Student: The target is bacterial cobalamin adenosyltransferase: MTKTVQQTTLHWEAALTVARGALLKGQELGIRVAVAVMDRGGNLLAFARDPGAPFHSAKIAEDKATTSAGFGLPTKQWWPVLEGMNSPGLLAGIAAVPRMVVFGGGVPVYVGQDCIAGVGVSGGSEEEDEICARAGLAAAGLTADPG
The starting minibinder is: GEDDEIEEKFEFILSSLKRILNNFEKMARNGDPNNEDFRKMLEIFEELYEKFMRKFEENKGKLSKKLQKKVKKFRKMMSQFLRFVRRRAEDDD

Structure prediction before any mutation:
Amino acid sequence: MTKTVQQTTLHWEAALTVARGALLKGQELGIRVAVAVMDRGGNLLAFARDPGAPFHSAKIAEDKATTSAGFGLPTKQWWPVLEGMNSPGLLAGIAAVPRMVVFGGGVPVYVGQDCIAGVGVSGGSEEEDEICARAGLAAAGLTADPG
Amino acid sequence: GEDDEIEEKFEFILSSLKRILNNFEKMARNGDPNNEDFRKMLEIFEELYEKFMRKFEENKGKLSKKLQKKVKKFRKMMSQFLRFVRRRAEDDD
Repeated sequence: MTKTVQQTTLHWEAALTVARGALLKGQELGIRVAVAVMDRGGNLLAFARDPGAPFHSAKIAEDKATTSAGFGLPTKQWWPVLEGMNSPGLLAGIAAVPRMVVFGGGVPVYVGQDCIAGVGVSGGSEEEDEICARAGLAAAGLTADPG
Repeated sequence: GEDDEIEEKFEFILSSLKRILNNFEKMARNGDPNNEDFRKMLEIFEELYEKFMRKFEENKGKLSKKLQKKVKKFRKMMSQFLRFVRRRAEDDD
């Protein structure tokens, strides 16, 4: 029986670079955001918030990071998938899942084919939040797309 | 036209499901398949898959043979994955 596994996770310095990069992008866009970087185990690796970000943005940013890390999919992709299914029961079931976010602003972090983390941004529009998240990844030399 | 639009929609959904499946395969191989959060997420994914397949079968005649082959391959991959997860969950006793 195998007793241990090796798993790649995101270094804390990279996580902080992502969070800072996302905040700086928010300032460039004229919005105030909260940024969360989560590993795949649900552990917070980095968090940064503009003091002017909306009250609820911190929790939403964490939920976006968790959702994207858990499924390996940008959170914005959920809605077109769900709409394409045209199933009210499925939509209602997913909306009831704790911490599930089905709108933009969360992106996974990939190394090759492996999702190793998630980044969530909240405070602007869905599109602005995702731009900030992706800018944070770019600042750390990371990608949201599998290789 | 309309058939091209339907084709693109099914391709997009399929690509998203394949990305999710790859993620779950790695999680199941490297983690505890009986983890409560994993089981909840897997249930969501299974429901999504079943509804996708139902919608695919309803529209199959409007879709290219190329896409039909991709969906058939994905169905096989999904079946193999679900058998793997069920065996691991039962055999960890």

Tutor: All structures and binding effects here are computed estimates, untested by experiment.

Student: The binder's M41, on helix 2, touches target G70 and F71. Would the M41->F mutant be expected to bind less well than the starting design?

Tutor: No, it is predicted to bind far better and becomes the running best. The ring keeps those contacts and reaches target T66, T67 and M100, probably filling the hollow more completely. Nearby, binder D37 gains a salt bridge to target R99.

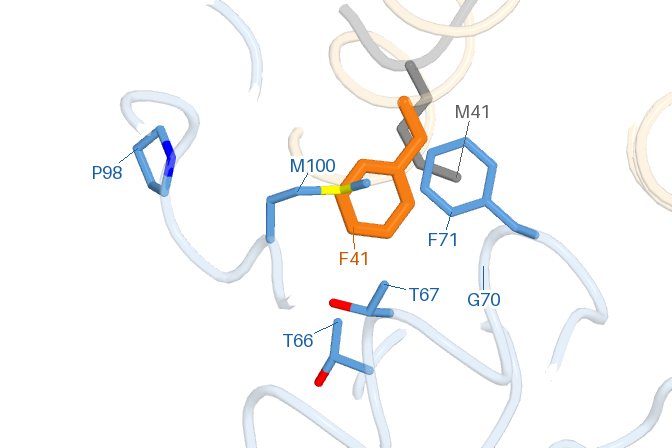
M41->F, old side chain gray and new orange, with target residues including T66, F71 and M100 in blue. In every panel, a dashed line is a polar contact in that particular model; the description keeps to bonds found in a majority of the models.

Student: Binder K51, also on helix 2, rests against target M85 and L90. Is K51->T predicted to be the better binder?

Tutor: Yes, predicted better, so it is carried forward. Threonine touches the same pair, and binder K55 gains a hydrogen bond to the target's N86 backbone. A short, uncharged side chain may suit these greasy neighbors better.

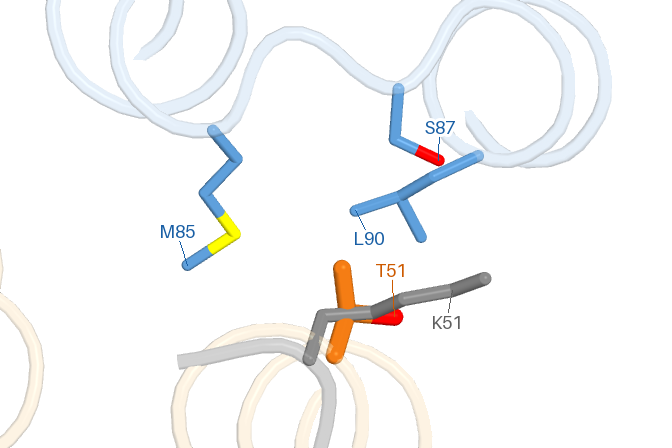
K51->T beside target M85, S87 and L90.

Student: On helix 1, binder F12 contacts target Q77, P80 and V81. Is F12->L modeled as worse at binding than the running best?

Tutor: No, it is modeled as equivalent, and F12 stays. Leucine loses target Q77 but still covers P80 and V81, which seems sufficient.

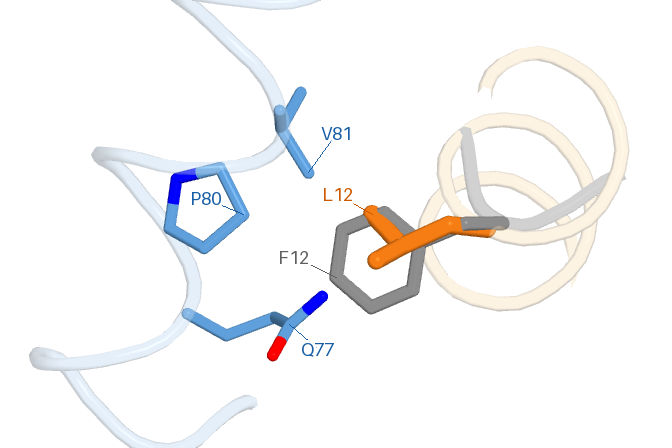
F12->L with target Q77, P80 and V81.

Student: Binder K26 touches target Q113 and forms a salt bridge with D114, binder loop residue D32 has no steady partner, and binder F52 meets target M85. Does K26->L + D32->N + F52->H hold on more tightly?

Tutor: Seemingly not; its predicted grip loosens greatly, and it is dropped. No reliable bound arrangement emerges. Losing the charge pair or putting polar histidine against methionine could hurt, but the mutations cannot be judged separately.

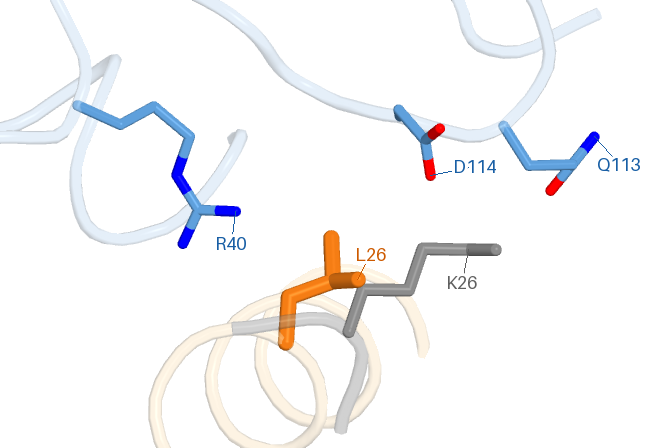
K26->L near target R40, Q113 and D114.

Student: Binder R19, on helix 1, hydrogen-bonds to target Y110 and the G72 and A144 backbones, and touches L73 and P146. Is R19->I an improvement or a regression in predicted binding?

Tutor: Neither; it performs on par, so R19 remains. Isoleucine retains only target L73. Perhaps arginine's hydrogen bonds barely repay the cost of shedding water.

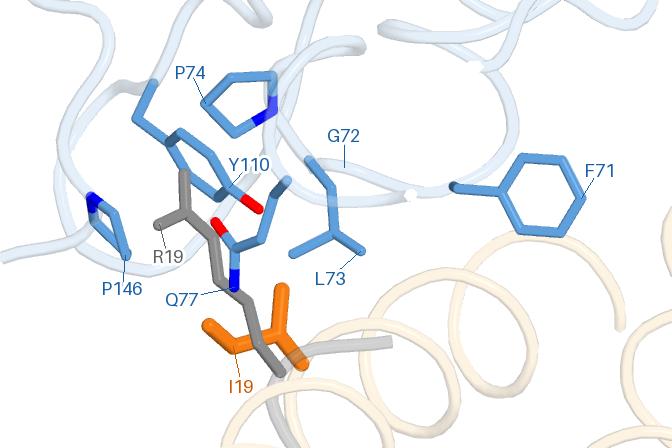
R19->I with target G72, L73, Y110 and P146.

Student: Binder N23, a turn along, hydrogen-bonds to the target's G70 backbone and lies against F71 and G72. Would N23->Y bind less well than the running best?

Tutor: Yes, far less well by prediction. Tyrosine bonds to the target's A69 backbone instead and reaches C115, but binder R19, N35 and D37 each lose an interaction. The ring is probably too bulky for such a close approach to the backbone.

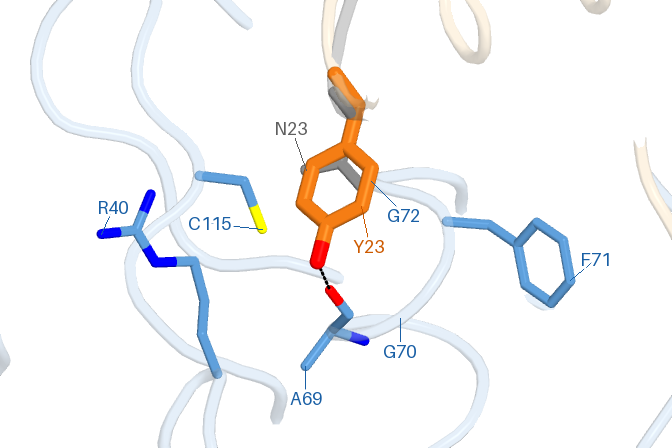
N23->Y among target A69, G70, F71, G72 and C115.

Student: Binder K9, early in helix 1, touches target G84. Is K9->Q predicted to be the better binder?

Tutor: No, predicted comparable, and K9 stays. Glutamine makes the same contact, suggesting that the charge matters little here.

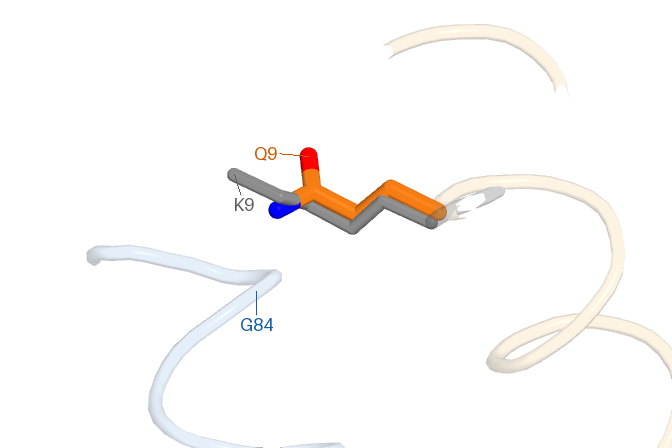
K9->Q next to target G84.

Student: Back at binder R19, with its hydrogen bonds to target G72, Y110 and A144, is R19->L worse at binding than the running best?

Tutor: No, it is computed to be equivalent and is not adopted. Leucine touches only target P146. As with isoleucine, a modest nonpolar contact apparently substitutes for the polar network.

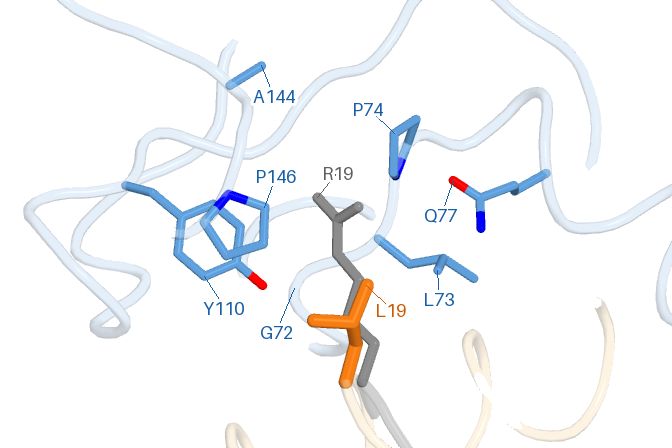
R19->L with target G72, Y110, A144 and P146.

Student: Binder S16, in the middle of helix 1, hydrogen-bonds to target Q77. Does S16->Y hold on to the target more tightly?

Tutor: Seemingly not; its modeled grip loosens sharply. Tyrosine contacts target L73, Q77 and V81, but the hydrogen bond disappears and binder F12 loses touch with target Q77. A large ring likely crowds a spot suited to something small.

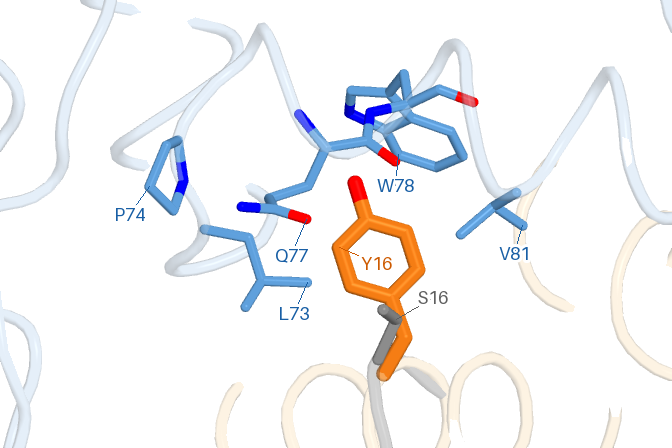
S16->Y against target L73, Q77 and V81.

Student: Binder F41 sits among target T66, T67, G70, F71 and M100. Is F41->Q an improvement or a regression over the running best?

Tutor: A predicted regression. Glutamine reaches only target G70 and F71, and binder D37 loses its salt bridge to target R99. This resembles the original methionine's pattern, supporting the idea that the site rewards a broad hydrophobic ring.

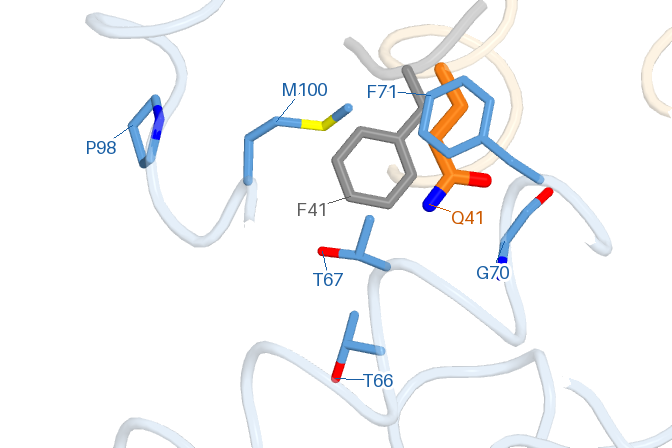
F41->Q among target T66, T67, G70, F71 and M100.

Student: Binder K26, on helix 1, pairs with target D114 and touches Q113. Would K26->E bind less well than the running best?

Tutor: Yes, it is expected to bind less well. Glutamate finds a salt bridge with target R40 but sits close to the negative D114. That repulsion may outweigh the new pairing, and binder F38 also loses contact with target R40 and G41.

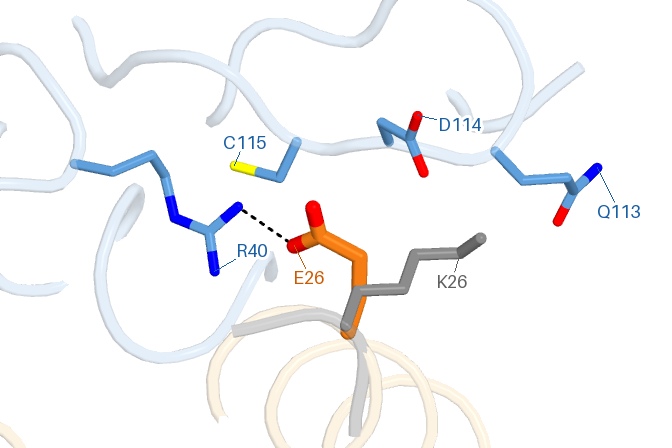
K26->E near target R40, Q113 and D114.

Student: Binder K26 still pairs with target D114. On helix 2, binder L42 has no lasting target contact, while I44 meets target F71, I94 and V97. Is K26->S + L42->F + I44->V predicted to be the better binder?

Tutor: Yes, predicted better, and all three enter the running best. Serine hydrogen-bonds to both target R40 and D114, valine keeps isoleucine's partners, and binder F42 stays off the target. A small neutral group may fit well between opposite charges, though no single mutation can take the credit.

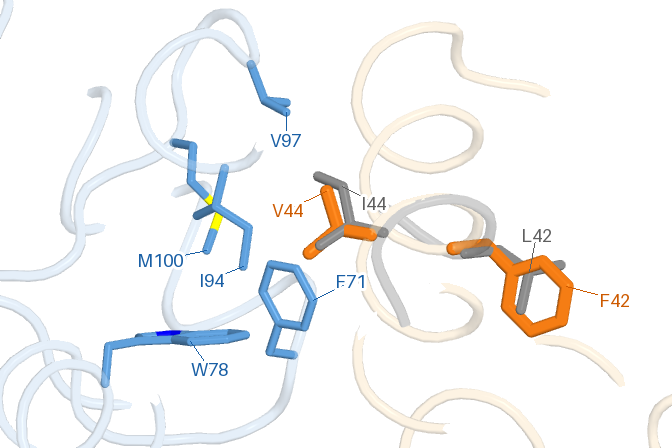
I44->V and L42->F, with target F71, I94 and V97.

Student: Binder I20, on helix 1, nestles against target F71, L73 and W78. Is I20->N worse at binding than the running best?

Tutor: Yes, it is predicted to be far worse, with no trustworthy placement on the target. Asparagine would presumably bury a polar amide in an oily patch without satisfying its hydrogen bonds.

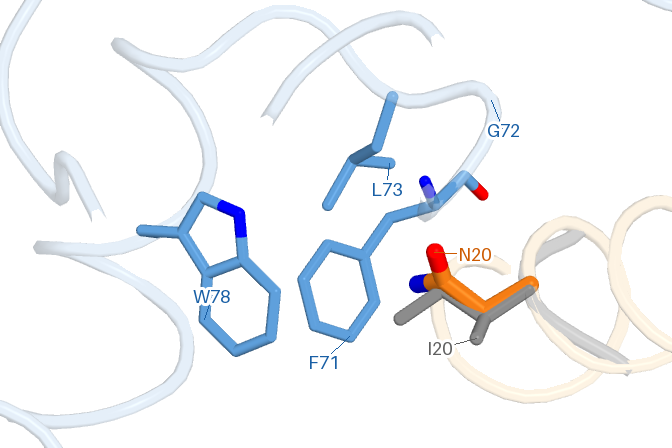
I20->N, laid onto the earlier design's pose, with target F71, L73 and W78.

Student: Binder F12 touches target Q77, P80 and V81, binder N30 bonds through its backbone to target Q7, and binder D32 now pairs with target R40. Does F12->L + N30->D + D32->F hold on more tightly?

Tutor: Seemingly not; its predicted grip stays similar, and the running best stands. Leucine again loses target Q77. Binder F32 has no stable contact, but D30 takes over the salt bridge to target R40, possibly compensating.

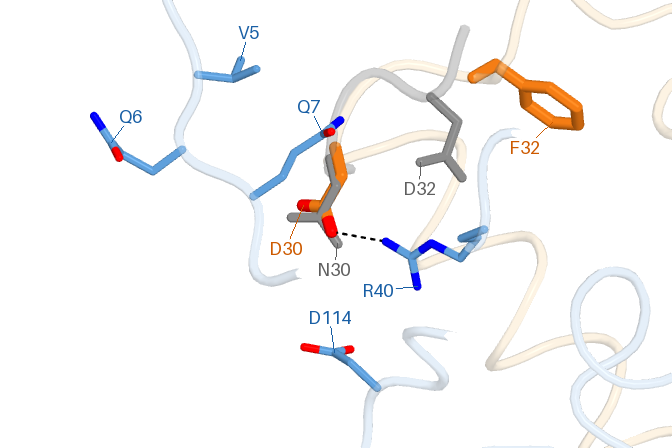
N30->D and D32->F near target Q7, R40 and D114.

Student: Binder R19 now pairs with target D145 alongside its backbone bonds, binder R29 pairs with target D114, and binder F41 fills the hollow by target F71. Is R19->N + R29->F + F41->V an improvement or a regression?

Tutor: A large predicted regression. Asparagine only grazes the target, both salt bridges vanish, and valine reaches just target F71. Losing the binder's F41 ring plausibly contributes, given the glutamine result, but its share is unknown.

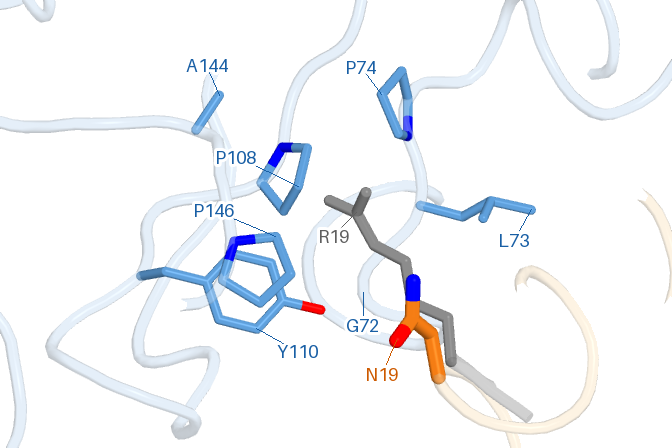
R19->N with target G72, L73, Y110 and P146.

Student: Binder R19 bonds to the target's G72 and A144 backbones. On helix 2, binder F38 leans on target R40, G41 and G70, while binder F45 lacks a steady target partner. Would R19->P + F38->N + F45->Y bind less well?

Tutor: Yes, less well in the predictions. Neither proline nor tyrosine engages the target consistently, and asparagine replaces the ring's contacts with a hydrogen bond to the target's R40 backbone. Proline may distort helix 1, where binder F12, I13 and S16 lose interactions, but the missing ring could also matter.

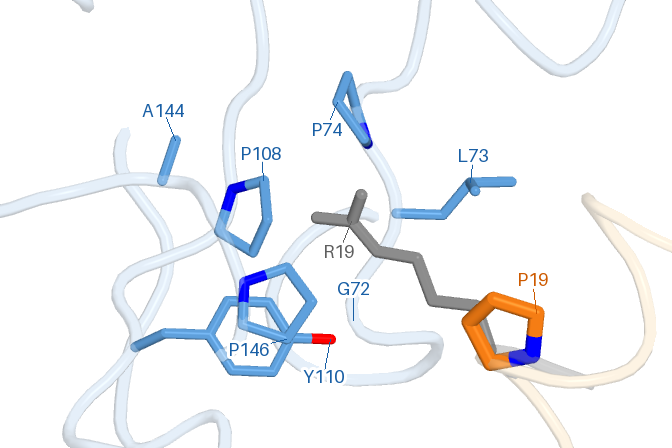
R19->P with target G72, L73, A144 and P146.

Student: Binder F12 still lies against target Q77, P80 and V81. On this running best, is F12->L alone predicted to be the better binder?

Tutor: No, predicted comparable again, so F12 stays. Leucine keeps target P80 and V81, suggesting that this position can do without an aromatic ring.

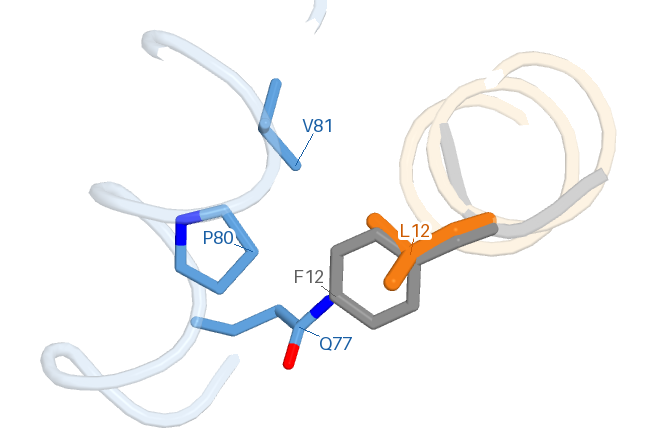
F12->L beside target Q77, P80 and V81.

Student: Which design comes out best overall?

Tutor: The one carrying K26->S + M41->F + L42->F + I44->V + K51->T, confidently modeled and predicted to bind far better than the start: GEDDEIEEKFEFILSSLKRILNNFESMARNGDPNNEDFRKFFEVFEELYETFMRKFEENKGKLSKKLQKKVKKFRKMMSQFLRFVRRRAEDDD

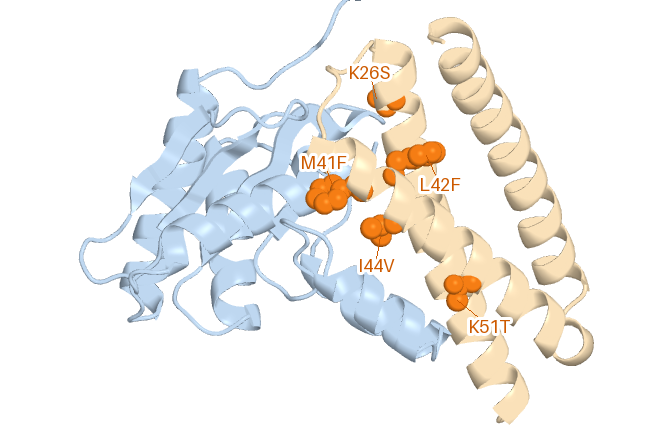
The final complex, target pale blue and binder pale orange, with side chains that differ from the start as orange spheres.

Student: What does this target want from a binder?

Tutor: The predictions favor a hydrophobic center around target F71, with binder I20 against target L73 and W78, and binder F41 reaching target T66, T67 and M100. Beside it, they favor compact hydrogen-bonding residues at binder positions 16 and 23, and threonine over lysine at 51. Serine suits 26 and valine 44, though that evidence comes from a combined mutant. Position 9 tolerates glutamine, 12 leucine, and 19 leucine or isoleucine.

They disfavor polar amides at binder positions 20 and 41, tyrosine at 16 or 23, and a negative charge at 26 beside target D114. Less certainly, they argue against proline within helix 1 and against giving up the ring at 38.